# Editing a minibinder against a Pseudomonas curlin-associated protein

The target is a curlin-associated protein from Pseudomonas, or possibly one domain of it.

Target sequence: MRNARRPRWMGLAAALLLSSALGSHAADLVPEARYAGIAPAGSRVDLSQIGTNNRATVDQSGTRQRLVQVQSGTANIASISQSGNYNAATAQQSGYGNVLDLTQSGYNNQAAVVQAGTANQANVVQSGAYNQAYVGQYGQGNQANVSQNGFGGTVIVNQYGNNMNATVTQQ

Starting minibinder: MEDYIELVVKGEDNILQILILDLKSGNIFSLKYEDKKLKFKSKEKEEVIEDPKDGLYPFKVNGKTYYVKFKIQ

Here is the predicted structure of the unmutated complex.
């Protein structure tokens, strides 16, 4: 037994970084790539990638973090970082070239992001506790920036259409 | 309060909806851009700005003023 050899679920961030990034192969066209597991200290990632050249970077630290992530289509990029405790995220990207940056730090923050379309960008930062964020982008070229740094706030942003920018900071 | 809301919209078929719960004050309010109207709504009132221009729009809920920076491209 190697000290570098952990159960597959304990090395989630490293395994997820390699799944779609090597995808110049025909295997990028398979309907679904999945990774699900329980990381150290009760954290969980459920990742599904369908299509070509989708990229997911997941970094979980602390305890009992939860992530459900689905990328479907082409060239969708997600970078998700969870630190602290009991943070939960759901991310769904459908279409082409959507970009998500999601950072949760602190305690029991919840985020859900849906990007459906082309070249939508979402940046969600939650620090603090019990914050809830929802971002829905449906169309092309929309930008959403949500920052929550307080206690118990809720922000919902929905964009239907094209080339909109919404920035919400709640403290 | 350091809360900040900025909206940039383009074209007349776009819909933007934001809902805010501000737990420090207990206020709940929403704003929506649709059909060339910018609507601000709380439990007790609704304000509608037709054909809004670029600017900073105040909206008062229970004595607290929220500011929304709005731009149309």
């Amino acid at each position: 037994m190697r000290n570098a050899r952990r159960p597959r679920w304990m090395g989630l961030a490293a395994a997820l970084l390699l799944s779609s990034a090597l995808g110049s192969h025909a295997a990028d066209l398979v309907p679904e790539a999945r990774y699900a597991g329980i990381a150290p200290a009760g954290s969980r990632v459920d990742l599904s990638q369908i299509g070509t050249n989708n990229r997911a970077t997941v970094d979980q630290s602390g305890t009992r973090q939860r992530l459900v992530q689905v990328q479907s289509g082409t060239a969708n990029i997600a970078s998700i970082s969870q630190s602290g405790n009991y943070n939960a995220a759901t991310a769904q990207q459908s279409g082409y070239g959507n970009v998500l940056d999601l950072t949760q730090s602190g305690y029991n923050n919840q985020a859900a992001v849906v990007q459906a379309g082309t070249a939508n960008q979402a940046n969600v930062v939650q620090s603090g506790a019990y914050n809830q964020a929802y971002v829905g982008q449906y169309g092309q070229g929309n930008q959403a920036n949500v920052s929550q740094n307080g206690f118990g706030g809720t922000v919902i942003v929905n964009q239907y259409g094209n080339n909109m920018n919404a920035t919400v900071t709640q403290q | 309060m350091e809360d900040y809301i900025e909206l940039v919209v383009k074209g007349e078929d776009n819909i933007l909806q934001i809902l805010i719960l501000d737990l420090k004050s207990g206020n709940i309010f929403s704003l929506k851009y649709e059909d060339k109207k910018l609507k601000f709504k709380s439990k007790e009132k609704e304000e509608v700005i037709e054909d809004p221009k670029d600017g900073l729009y105040p909206f008062k809920v229970n004595g607290k003023t929220y500011y929304v920076k709005f731009k149309i491209q």

All structures and binding outcomes here come from computed models of the complex, and none has been measured.

## L19F

L19, in the binder's second strand, forms a backbone hydrogen bond with the target's I156 and packs against its side chain. What happens with phenylalanine here?

Prediction: The mutant is a better predicted binder than the starting design. F19 keeps both interactions and also reaches target T154, while binder L16 picks up target Q159. The broad ring probably covers more of the target strand. This mutant becomes the parent sequence, the best design so far and the basis for further edits.

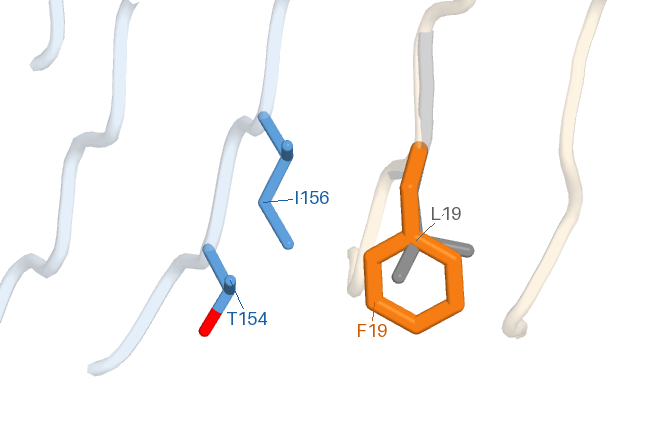
L19F beside target T154 and I156, with the old side chain gray, the new one orange and target residues blue. Throughout, dashed lines are the polar contacts of just the one model drawn; the description keeps to bonds found in a majority of the models.

## N14Q

The binder's loop residue N14 rests against target G161 and M164 and hydrogen bonds to the backbone of N162. How does the longer glutamine fare?

Prediction: N14Q yields a much poorer predicted binder than the parent sequence, with no reliable docked arrangement. An extra methylene may carry the amide past its backbone partner.

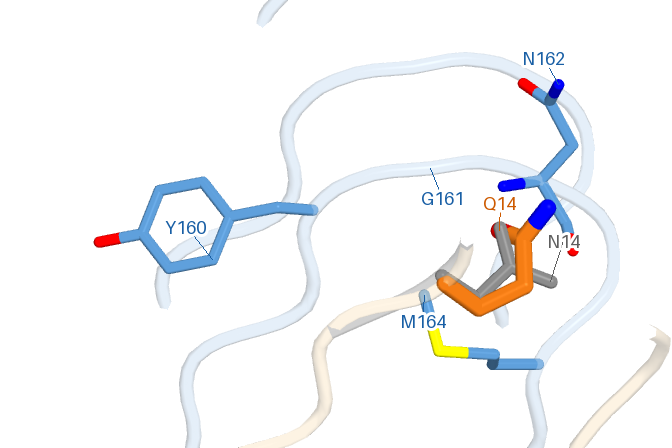
N14Q overlaid on the parent's pose, near target Y160, G161, N162 and M164.

## M1Y

At the binder's N-terminus, M1 packs against the target's last residue, Q171. What does tyrosine do in its place?

Prediction: This is a much poorer predicted binder, and the model cannot place it confidently. Flexible methionine may suit the spot better than a ring, though so peripheral a contact hardly explains the size of the loss.

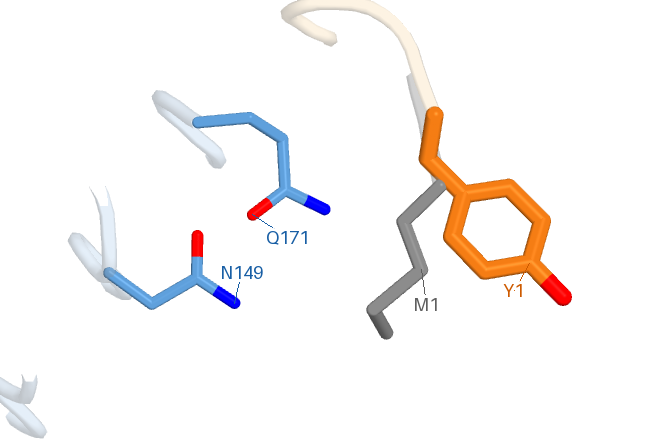
M1Y with target N149 and Q171.

## K24S

K24, in a binder loop, only grazes target Q171. Does shortening it to serine matter?

Prediction: The serine mutant is a much poorer predicted binder. S24 has no consistent target contact, and packing is lost between binder L16 and target Q159 and between binder I18 and target V157. Lysine's reach or charge may help seat the strand, but these distant losses have no clear cause.

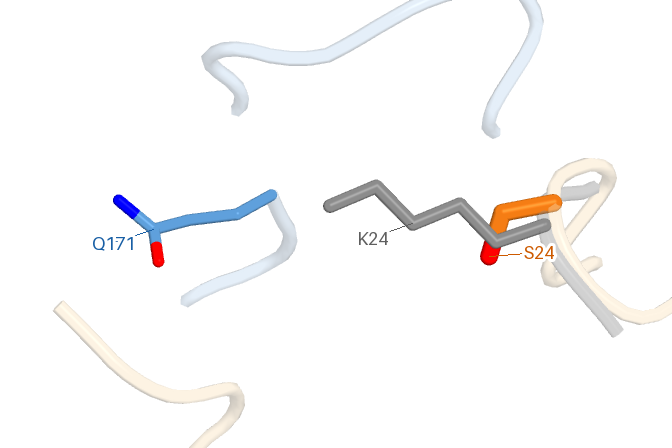
K24S near target Q171.

## D22P

D22 ends the binder's second strand and brushes target Q170. What follows from a proline here?

Prediction: A much poorer predicted binder results, without a trustworthy pose. Proline restricts the backbone and lacks an amide hydrogen, so it could distort the strand beside binder L21, which pairs with target T154.

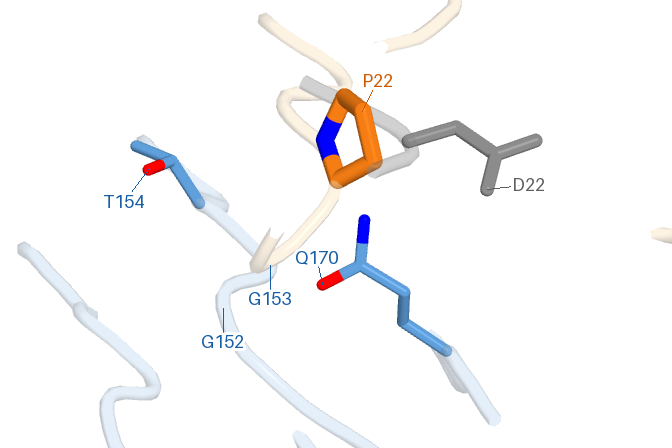
D22P overlaid on the parent's pose, near target G152, G153, T154 and Q170.

## L16Y

From the second strand, binder L16 packs against target Q159 and A166. How does tyrosine compare?

Prediction: L16Y is a much poorer predicted binder, and its placement is uncertain. Leucine sits between the two target strands, where a longer ring with a polar tip probably does not fit.

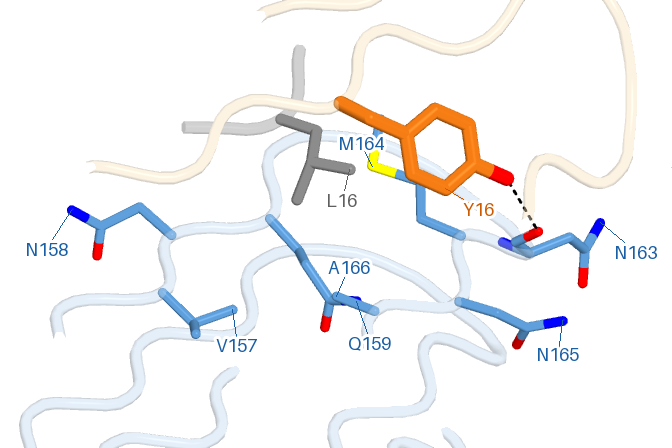
L16Y among target V157, N158, Q159, M164, N165 and A166.

## V9W

V9, in the binder's first strand, makes only glancing contact with target M164. What if it becomes tryptophan?

Prediction: The result is a much poorer predicted binder with no convincing complex. Light contact need not mean spare room, and the bulky indole may crowd the target or the binder's own core.

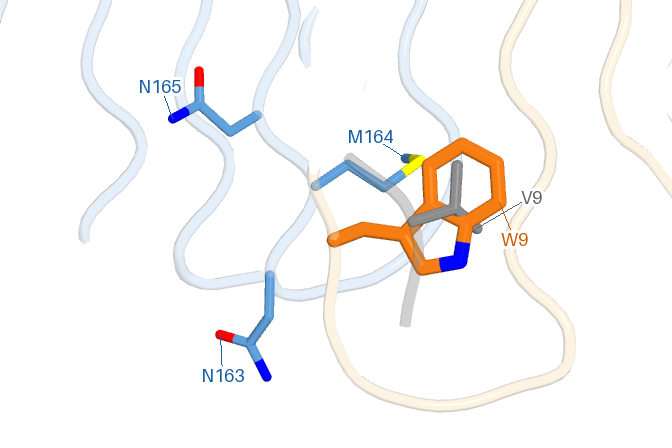
V9W beside target N163, M164 and N165.

## I18V

Binder I18, in the second strand, packs against target V157 and V168. What is the effect of trimming it to valine?

Prediction: The mutant is a better predicted binder and becomes the parent sequence, with L19F retained. V18 touches V168 but no longer V157, so added contact is not the explanation. Valine keeps the branched shape that suits strands and may ease a tight fit.

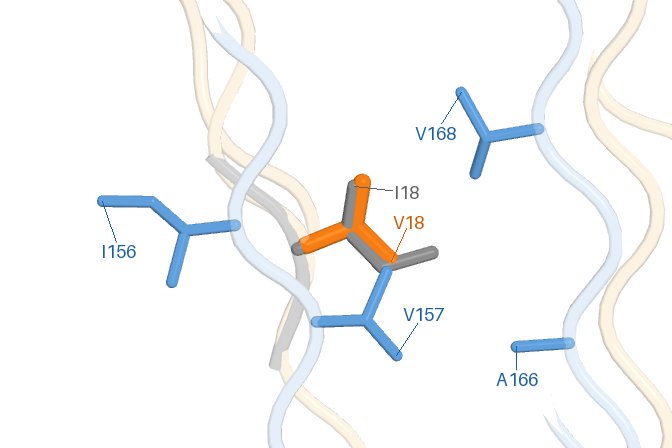
I18V with target I156, V157, A166 and V168.

## Q17E and L23G

Binder Q17 pairs through its backbone with target N158, and L23, in the loop after the second strand, packs against target G152. What happens when they become glutamate and glycine together?

Prediction: Together they give a much better predicted binder, and both join the parent sequence. E17 keeps the backbone bond, G23 lightly touches target F151, G152 and G153, and binder I20 regains its starting contact with target V155. Glycine may let the loop settle more easily, while glutamate adds charge, but neither edit can be credited alone.

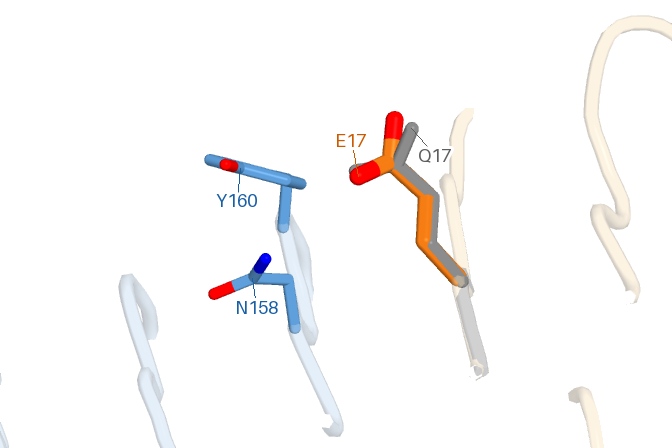
Q17E, one of the paired edits, with target N158 and Y160.

## G23T

The binder's G23 now skims the target loop from F151 to G153. How does threonine do there?

Prediction: G23T makes a much poorer predicted binder. That is despite T23 hydrogen bonding to the backbone of target F151 and packing against G152, and binder V18 gaining contact with target V168. Glycine's backbone freedom may be worth more here than the contacts threonine or the original leucine can make.

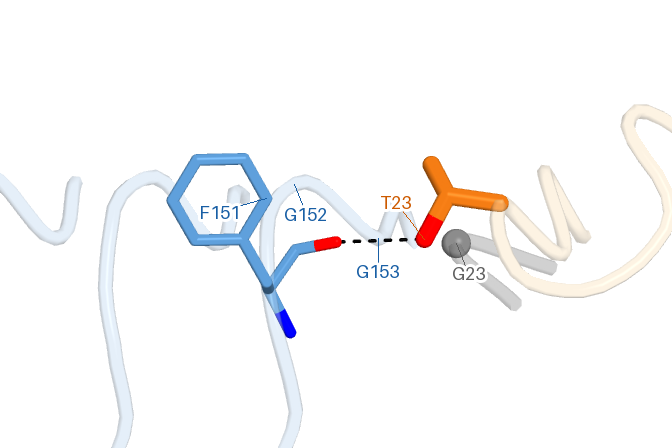
G23T against target F151, G152 and G153.

## Y4F and K10R

In the binder's first strand, Y4 packs against target T167 and pairs with the backbone of T169, while K10 lies against target N163. What do phenylalanine and arginine do as a pair?

Prediction: The double mutant is a poorer predicted binder. F4 keeps tyrosine's contacts and adds packing on T169. R10 still packs against N163 and adds hydrogen bonds to its backbone and to target N165. These gains do not explain the decline, which could stem from either edit.

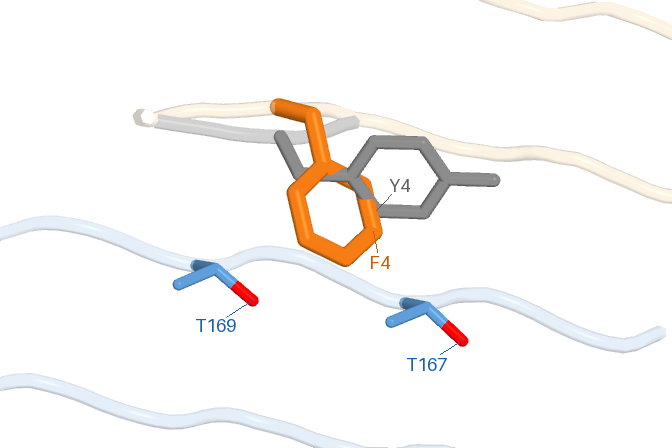
Y4F, one of the paired edits, beside target T167 and T169.

## I5E

I5, in the binder's first strand, packs against target V168. How does glutamate behave here?

Prediction: With glutamate, the design is a much poorer predicted binder and finds no dependable pose. Pressing a charge against valine probably costs hydration while sacrificing hydrophobic packing.

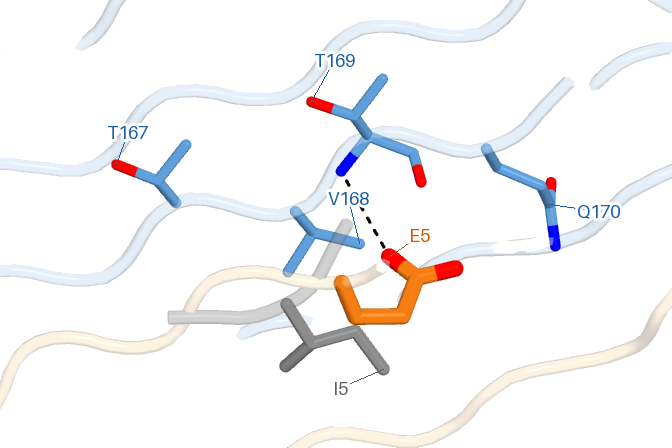
I5E near target T167, V168, T169 and Q170.

## F19K

Binder F19 covers target T154 and I156 and pairs with the I156 backbone. What changes with lysine?

Prediction: F19K is a much poorer predicted binder. K19 keeps the backbone bond and packing at I156 but loses T154. Leucine also missed T154, which suggests that this patch favors a broad nonpolar surface over a narrower or charged one.

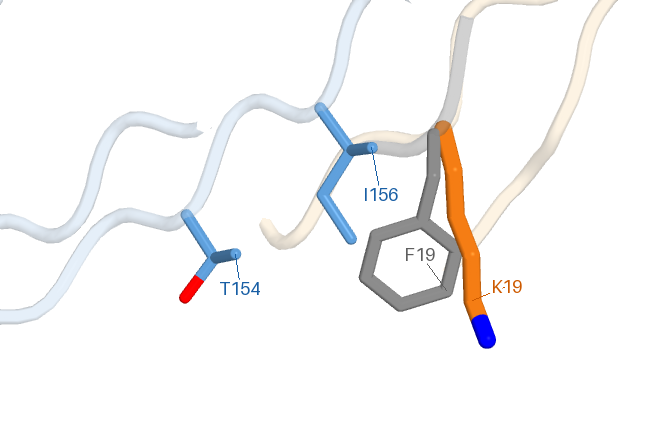
F19K with target T154 and I156.

## K10Y

Binder K10 packs against target N163. What does tyrosine do here, with Y4 left unchanged?

Prediction: This mutant is a poorer predicted binder. Y10 still packs against N163, so the contacts offer no explanation. Lysine may simply suit this polar spot, although the earlier arginine was never tested alone.

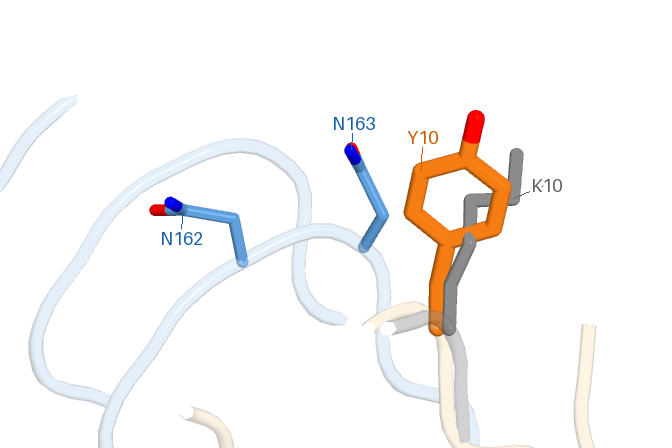
K10Y beside target N162 and N163.

## I15A

At the start of the second strand, binder I15 pairs with the backbone of target Y160 and packs against that residue. What happens with alanine?

Prediction: The alanine version is a much poorer predicted binder, with no well-defined docking. Alanine offers little packing surface and favors strands less than isoleucine does, and either could loosen the pairing.

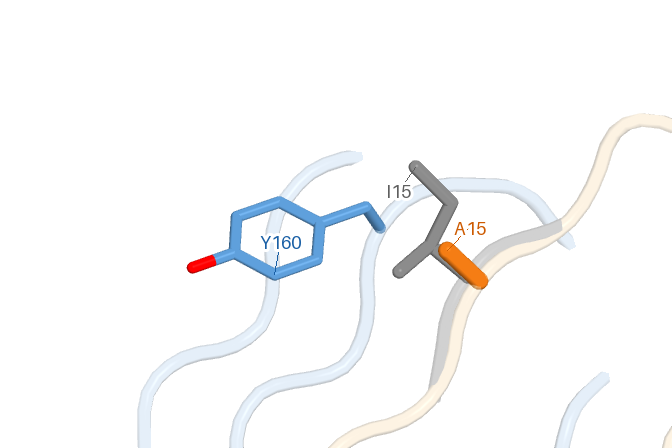
I15A next to target Y160.

## The resulting design

The best design carries Q17E, I18V, L19F and L23G. It is a much better predicted binder than the starting design, and its interface is modelled with confidence.

Final sequence: MEDYIELVVKGEDNILEVFILDGKSGNIFSLKYEDKKLKFKSKEKEEVIEDPKDGLYPFKVNGKTYYVKFKIQ

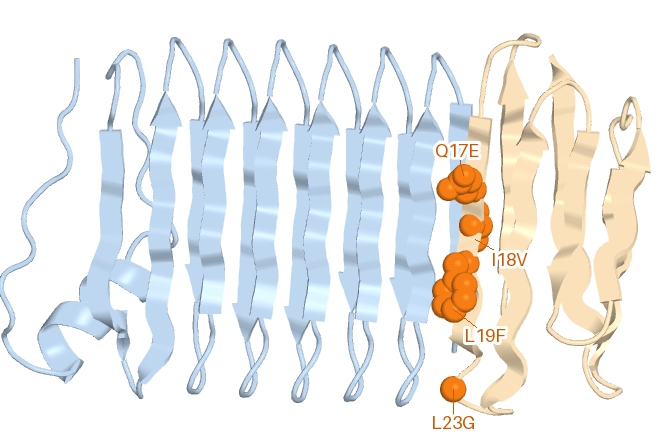
The whole final complex, with the target pale blue, the binder pale orange and side chains that differ from the start as orange spheres.

## What this target wants

The predictions favor two binder strands paired with the target's C-terminal strands. Binder Y4, E6 and V8 form backbone hydrogen bonds with target T169, T167 and N165. Binder I15, E17, F19 and L21 do the same with target Y160, N158, I156 and T154.

Along these strands, the models prefer modest aliphatic side chains at binder positions 5, 9, 16 and 18, near target V168, M164, Q159 and A166. They also favor isoleucine at 15 against target Y160, and phenylalanine at 19 across target T154 and I156. Around the edges, they favor keeping the binder's M1, K10, N14 and K24, along with G23 and E17, whose benefit was seen jointly.

The changes to avoid, on these predictions, are large rings at binder positions 1, 9 and 16, glutamate at 5, lysine at 19, proline at 22 and threonine at 23, as well as lengthening N14 or cutting back I15 or K24. Extra contacts alone do not make a better predicted binder; fit and backbone geometry appear to matter more.